Q: What surface of the target does this antibody Fv cover?

A: A patch of strands and adjoining loops on human RNA-binding protein 12 (RBM12). None of these binders has been made or assayed, so structures and binding effects alike are predictions.

Q: The target sequence is: FCVYLKGLPFEAENKHVIDFFKKLDIVEDSIYIAYGPNGKATGEGFVEFRNEADYKAALCRHKQYMGNRFIQVHPITK

The starting binder is: VH: QVQLVQSGAEVKKPGASVKVSCKASGYTFTSYQMNWVRQAPRQGLEWMGMIQPSEGETDYAQKFKDRVTMTRDTSTSTVYMELSSLRSEDTAVYYCARSGWDTGDYYFDYWGQGTLVTVSS VL: DIVMTQTPLSLSVTPGQPASISCRSSESLLWEDDETYFYWYLHKPGQPPQLLIYLGSNRASGVPDRFSGSGSGTDFTLKISRVEAEDVGVYYCMQSFELPYTFGGGTKVEIK

This is the structural model for those sequences.
């Protein structure tokens, strides 16, 4: 049960992802924040949830603020 | 019909506090954020912060963060904005304004009638 | 903070003539969903502010079609095709791309 994150603040860290999904049962070791080939943060990431109910709740947090910026939360597509 | 009805005008002395109420009706109170925007005489509009009524989470503009408190009472569908340590430059009309939460519609579709707060010695 | 710069500061318009108001943001307001988080409000005398245009170019409910919003990125324009007496007031642009929400300084529209 994974979600894809876009629009993360430039300074985002794992703790900000944990706080954004507070009250949900996330797999903390799964938190990933992406960097591009040039070493700059892309604003992308992903995180896993332990159950379907919390995964669905996570998708409903799409377009809510992390710090001063709202972010995207999407289901994983392959 | 969506309505936002604010408390009446207030006159305060410097150093006092003011608490303005905004009663919402005509929609699901906990599904929308409530914002506070003020306008001082001959000035523009200034956003002060917002509250999400379902859990009472707040975001304050840095300028007001140490002096403003926003609360709500879900049983009466009412939001409160309290501004402390008042100064003469806090003389303004204070508006509550609704914005979307679940939809991410972060704009003010309905506004209260405004509350004049006058701070004078 | 995103700075919103409006021009002109005031307009004096003959009734029935067009009016144009500009707003520039210090950062792009276009988000990755292809929406532009930019808005116009009108503050008429004796009334609370009212929403005119949302998400760049959409007219709010009840707003006459003589009002149109355009622009993208950082440069935005509100046009009134034929100004009427009821259009008098101060027009404000706003962004909600990031916190804190910020308004332009306002453009006062008057009738000659």
């Amino acid at each position: 049960f994974c979600v894809y994150l876009k629009g993360l603040p430039f300074e985002a860290e794992n703790k900000h992802v944990i706080d954004f999904f507070k009250k949900l049962d996330i797999v903390e070791d799964s938190i990933y924040i992406a960097y591009g080939p040039n070493g700059k943060a892309t604003g992308e990431g992903f995180v896993e949830f332990r159950n379907e109910a919390d995964y669905k709740a996570a998708l409903c947090r799409h377009k809510q603020y992390m710090g001063n910026r709202f972010i995207q939360v999407h289901p994983i597509t392959k | 019909q969506v309505q936002l009805v604010q408390s009446g005008a207030e006159v305060k002395k410097p150093g006092a506090s003011v608490k303005v109420s905004c009663k919402a009706s005509g929609y699901t109170f906990t599904s929308y954020q409530m914002n506070w925007v003020r306008q001082a005489p001959r000035q523009g509009l200034e956003w002060m912060g917002m509250i999400q009524p379902s859990e009472g989470e707040t975001d304050y503009a840095q300028k007001f963060k140490d002096r403003v408190t926003m609360t709500r009472d879900t049983s009466t569908s009412t939001v409160y904005m309290e501004l402390s340590s008042l100064r003469s430059e806090d003389t303004a009309v204070y508006y509550c304004a609704r914005s979307g939460w679940d939809t991410g519609d972060y704009y003010f579709d309905y506004w209260g009638q405004g509350t004049l707060v006058t701070v004078s010695s | 903070d995103i700075v919103m710069t409006q021009t002109p500061l005031s307009l004096s318009v003959t009734p029935g003539q067009p009016a144009s108001i500009s707003c520039r943001s210090s950062e792009s307001l276009l988000w990755e969903d292809d929406e532009t988080y930019f808005y116009w409000y009108l503050h008429k005398p004796g009334q609370p502010p009212q929403l005119l245009i949302y998400l760049g170019s959409n007219r709010a409910s009840g707003v006459p079609d003589r009002f149109s919003g355009s622009g993208s990125g950082t440069d935005f324009t509100l046009k009134i095709s034929r100004v009427e007496a009821e259009d008098v007031g101060v027009y404000y642009c706003m962004q909600s791309f990031e916190l804190p929400y910020t308004f332009g300084g306002g453009t006062k529209v008057e009738i000659k």

How are their residues told apart?

A: Binder residues are marked heavy or light, and all others are the target's. Numbering runs sequentially along each chain. Each variant is built on the template, the best design so far.

Q: Does light p.Tyr37His/p.Tyr101Val leave binding intact?

A: No, it severely impairs predicted binding. Light Tyr37 hydrogen-bonds to Lys63 and rests against it and Phe70, while light Tyr101 contacts and hydrogen-bonds to Tyr65. The variant cannot be placed reliably on the target, and neither change can be blamed alone.

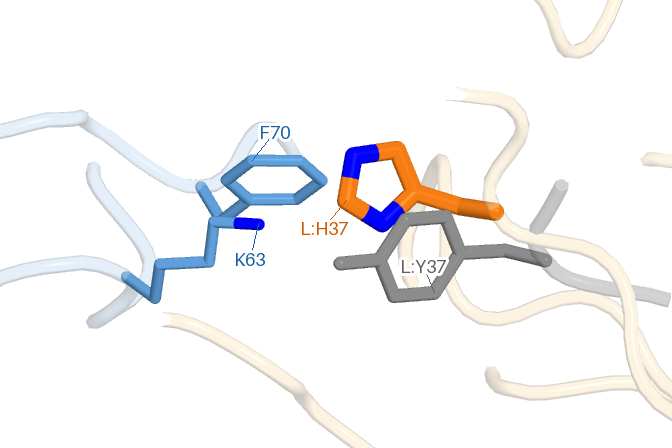
Light p.Tyr37His beside Lys63 and Phe70, with the old side chain gray, the new one orange and target residues blue. These views use one predicted model apiece and draw its polar contacts as dashes; the description keeps to bonds found in a majority of the models.

Q: Does heavy p.Asp59His/p.Gly104Trp undermine what the template does well?

A: Yes, in the predictions it does. Heavy His59 reaches Tyr65, where aspartate has no steady contact, and heavy Trp104 leans on Lys63, which glycine only grazes. However, salt bridges to Lys22 and Lys23 disappear, as does heavy Trp101's packing against Gln64.

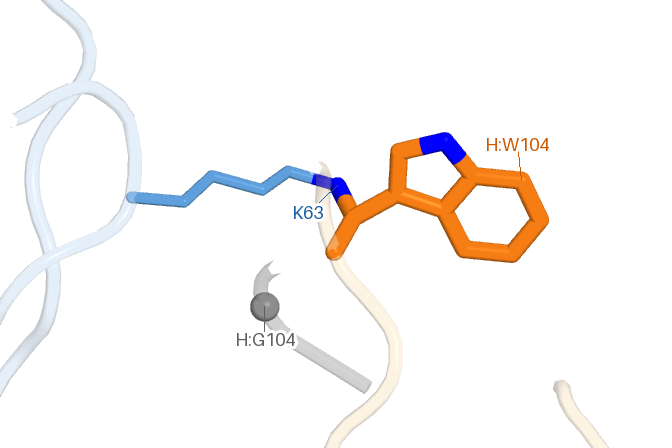
Heavy p.Gly104Trp beside Lys63.

Q: Is heavy p.Asp59His alone harmful or helpful?

A: Neither, apparently: predicted binding is about the same, and the template stays. The histidine again meets Tyr65, while heavy Glu57 loses its salt bridge to Lys22. This points to heavy Trp104 as the trouble in the preceding pair.

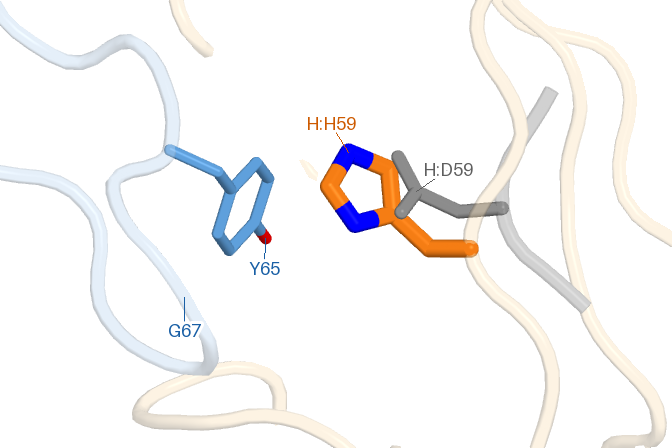
Heavy p.Asp59His beside Tyr65 and Gly67.

Q: Does binding survive heavy p.Asp59Arg/light p.Phe97Ile?

A: Yes, and it is predicted to improve, so this becomes the template. Heavy Arg59 lies against Tyr65 and hydrogen-bonds to the backbone of Tyr65 and Gly67. Light Ile97 only brushes Asn68, Arg69 and Phe70, whereas phenylalanine packs against Arg69. Arginine's reach and hydrogen-bond donors plausibly help, but the two contributions are not separated.

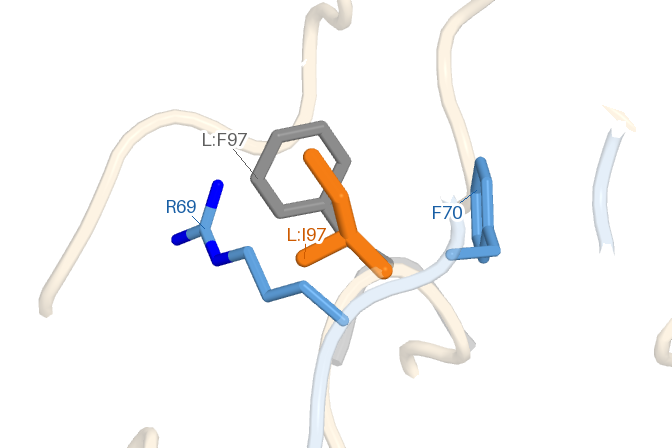
Light p.Phe97Ile beside Arg69 and Phe70.

Q: Does heavy p.Arg59Trp/p.Gly104Tyr undermine the new template?

A: Yes, modelled binding weakens. Heavy Trp59 loses arginine's hydrogen bonds and scarcely reaches Tyr65 and Gly67, although heavy Tyr104 gains packing against His62 and Lys63. Both variants with a large ring at heavy 104 fare worse, hinting that this loop prefers glycine's small size or flexibility.

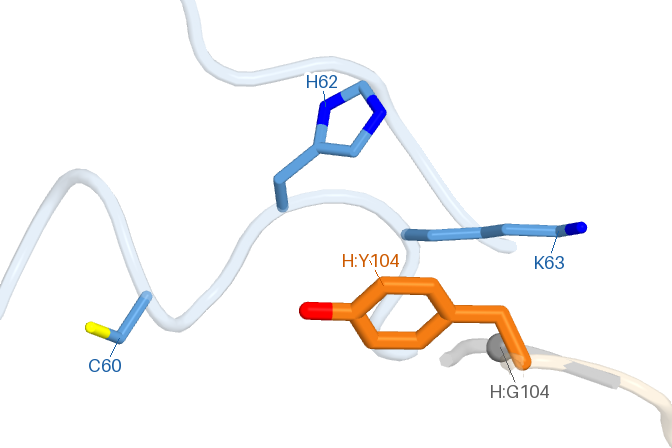
Heavy p.Gly104Tyr beside Cys60, His62 and Lys63.

Q: Is light p.Asp33Lys harmful or helpful?

A: Harmful, by prediction. Light Asp33 only skims Lys63 and Gln72, and lysine finds no steady partner. Heavy Trp101 and heavy Tyr106 also lose some packing. Placing a positive charge near Lys63 may be the cost.

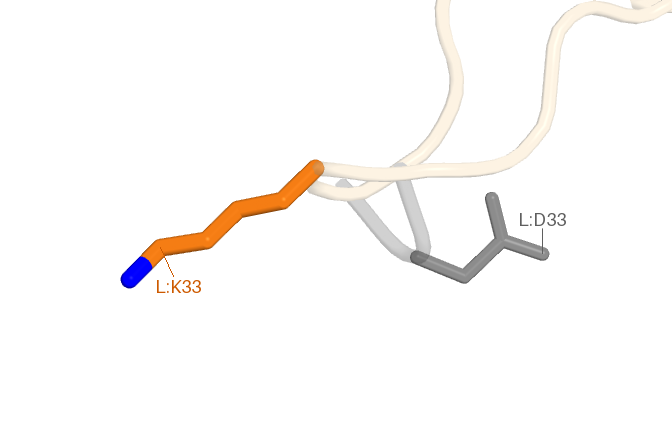
Light p.Asp33Lys, with the old binder laid onto the new pose and no target residue close enough to draw.

Q: Does heavy p.Gln33Tyr/light p.Glu32Thr leave binding intact?

A: Yes, and computed binding improves, so both changes join the template. Heavy Tyr33 sets its ring against Tyr65, where glutamine makes no lasting contact. Light Thr32 replaces a glancing glutamate, hydrogen-bonding through its backbone to Lys6 and Gln72 and through its side chain to Gln72. Either change, or both, could account for the gain.

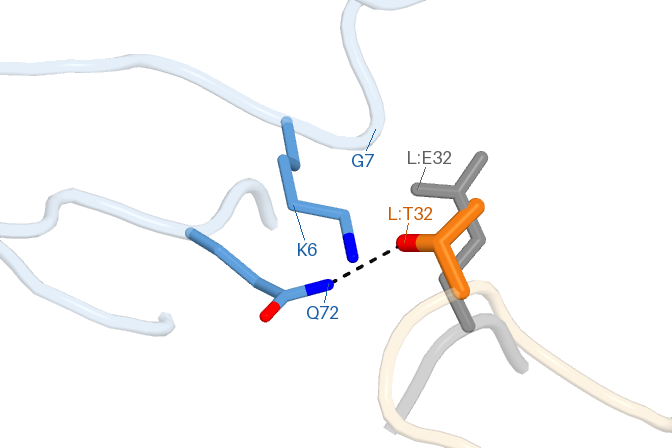
Light p.Glu32Thr beside Lys6, Gly7 and Gln72.

Q: Does light p.Trp31Met undermine the template's hold?

A: Yes, the predicted loss is large. Light Trp31 covers Gly7, Arg69 and Phe70, while methionine keeps only Gly7 and Phe70. Heavy-chain hydrogen bonds to Lys63 and Gln64 also go. A flexible side chain may brace the interface less well than a broad ring.

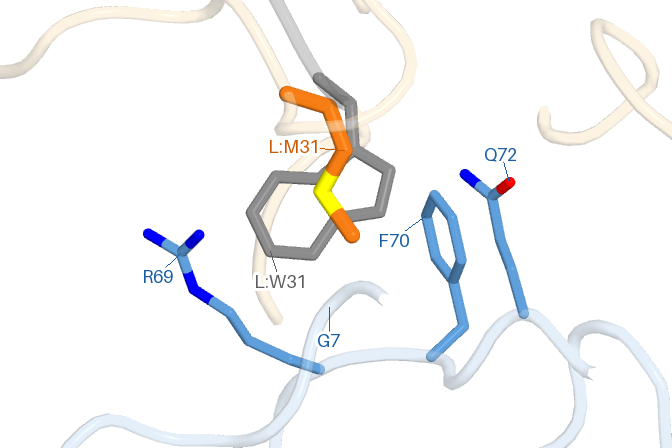
Light p.Trp31Met beside Gly7, Arg69, Phe70 and Gln72.

Q: Does light p.Asp33Asn hurt or help?

A: It is expected to hurt. Asparagine still grazes Gln72 but no longer Lys63, and neighbouring light Thr32 loses both backbone hydrogen bonds. Since this similarly sized amide and lysine both do worse, the negative charge probably matters, even though light Glu35 pairs with Lys63 in each variant.

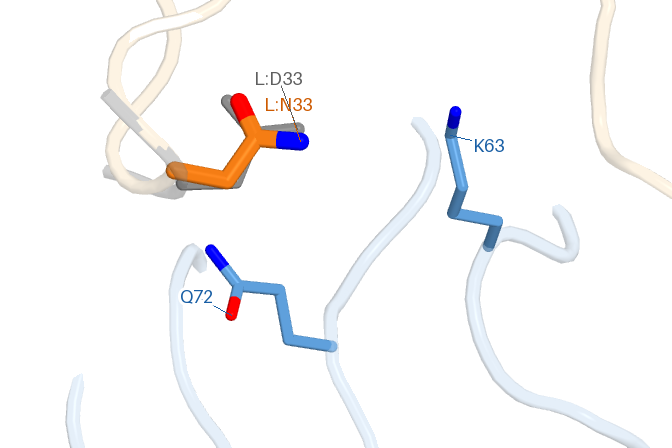
Light p.Asp33Asn beside Lys63 and Gln72.

Q: Is binding preserved with light p.Trp31His?

A: No, predicted binding falls sharply. No dependable bound arrangement emerges, so there are no new contacts to explain it. The smaller, more polar ring may be unable to replace tryptophan's packing across Gly7, Arg69 and Phe70.

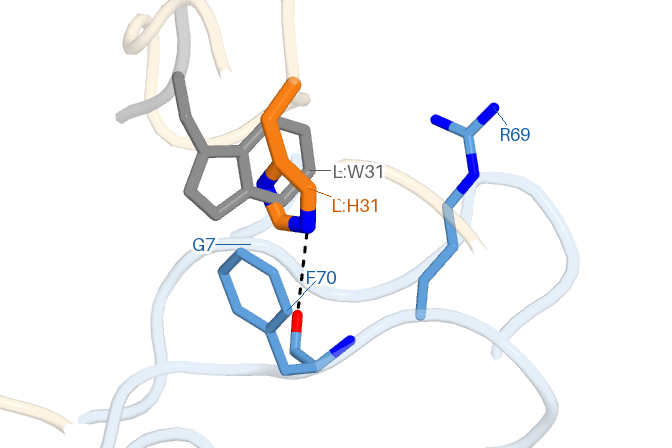
Light p.Trp31His beside Gly7, Arg69 and Phe70.

Q: Does light p.Trp31Tyr undermine the template's strengths?

A: No, it is predicted to build on them, and it is carried forward. Light Tyr31 keeps Gly7 and Phe70, trades Arg69 for Gln72 and adds a hydrogen bond to Phe70's backbone. Tyrosine seems to combine a sufficiently broad ring with a well-placed hydroxyl, which neither methionine nor histidine offers.

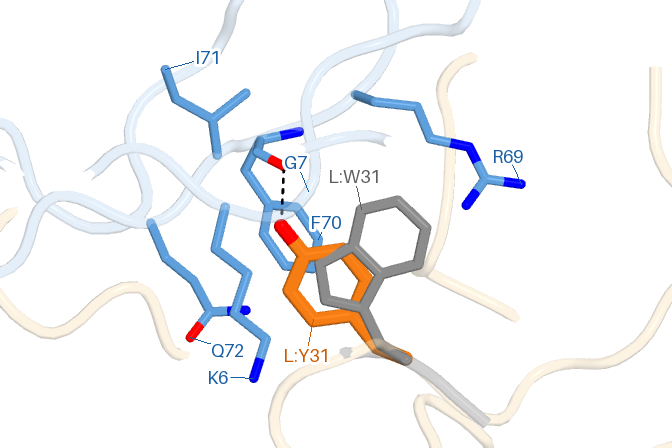
Light p.Trp31Tyr beside Gly7, Arg69, Phe70 and Gln72.

Q: Is heavy p.Tyr33Leu/p.Thr103Glu harmful or helpful?

A: Harmful, the predictions suggest. Heavy Leu33 loses the contact with Tyr65, and heavy Glu103, like threonine, hardly meets Lys63 despite its complementary charge. Hydrogen bonds from the heavy backbone to Lys63 and Gln64 vanish too. The missing ring may matter, but its effect is not isolated.

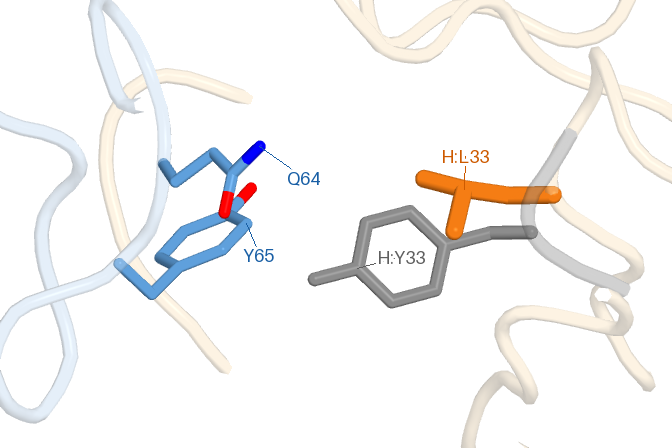
Heavy p.Tyr33Leu beside Gln64 and Tyr65.

Q: Does heavy p.Tyr106Leu/light p.Tyr101Met leave binding intact?

A: No, modelled binding is far worse. Heavy Leu106 still sits against Tyr65 and Phe70 but loses the hydrogen bond to Lys63's backbone. Light Met101 merely brushes Tyr65 instead of hydrogen-bonding to it. Together they suggest that hydrophobic bulk cannot stand in for these tyrosines.

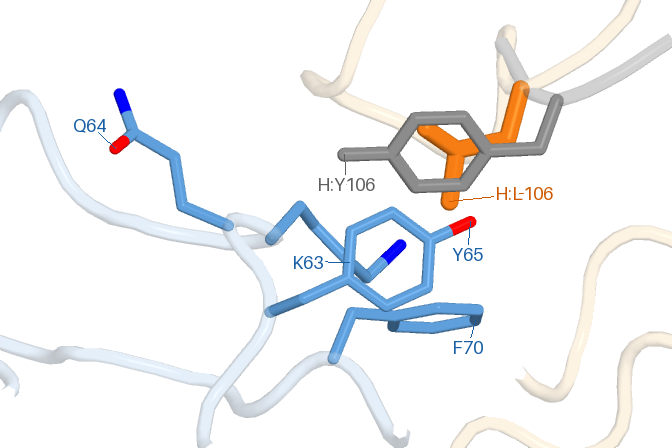
Heavy p.Tyr106Leu beside Lys63, Gln64, Tyr65 and Phe70.

Q: Does heavy p.Arg59Leu/p.Trp101Ser undermine the template?

A: No, it keeps pace in predicted binding, though it is not adopted. Heavy Leu59 retains packing against Tyr65 without the bond to Gly67. Heavy Ser101 keeps its backbone hydrogen bond to Gln64 but lacks tryptophan's side-chain contacts there. Salt bridges from heavy Glu57 to Lys22 and light Asp33 to Lys63 appear and may compensate.

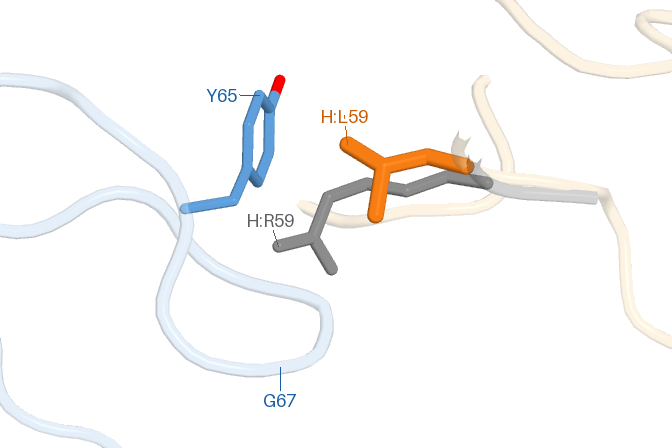
Heavy p.Arg59Leu beside Tyr65 and Gly67.

Q: Which design is best overall?

A: The one combining heavy p.Gln33Tyr/p.Asp59Arg with light p.Trp31Tyr/p.Glu32Thr/p.Phe97Ile, predicted to bind far better than the start. Its sequence is: VH: QVQLVQSGAEVKKPGASVKVSCKASGYTFTSYYMNWVRQAPRQGLEWMGMIQPSEGETRYAQKFKDRVTMTRDTSTSTVYMELSSLRSEDTAVYYCARSGWDTGDYYFDYWGQGTLVTVSS VL: DIVMTQTPLSLSVTPGQPASISCRSSESLLYTDDETYFYWYLHKPGQPPQLLIYLGSNRASGVPDRFSGSGSGTDFTLKISRVEAEDVGVYYCMQSIELPYTFGGGTKVEIK

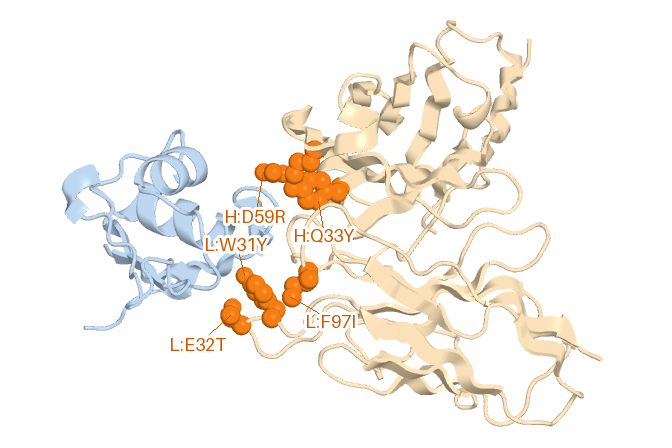
The whole final complex, with the target pale blue, the binder pale orange and side chains that differ from the start as orange spheres.

Q: What does this target want from a binder?

A: The predictions favor tyrosines that pack or hydrogen-bond around Lys63, Tyr65 and Phe70. The evidence is clearest at light 31, while light 37, light 101, heavy 33 and heavy 106 are supported by paired changes. They also favor aspartate at light 33 and, less certainly, threonine at light 32 and glycine at heavy 104. Arginine suits heavy 59, although leucine does about as well alongside serine at heavy 101.

They weigh against methionine or histidine at light 31, removing the negative charge at light 33, large rings at heavy 104, and trading the interface tyrosines for aliphatic side chains.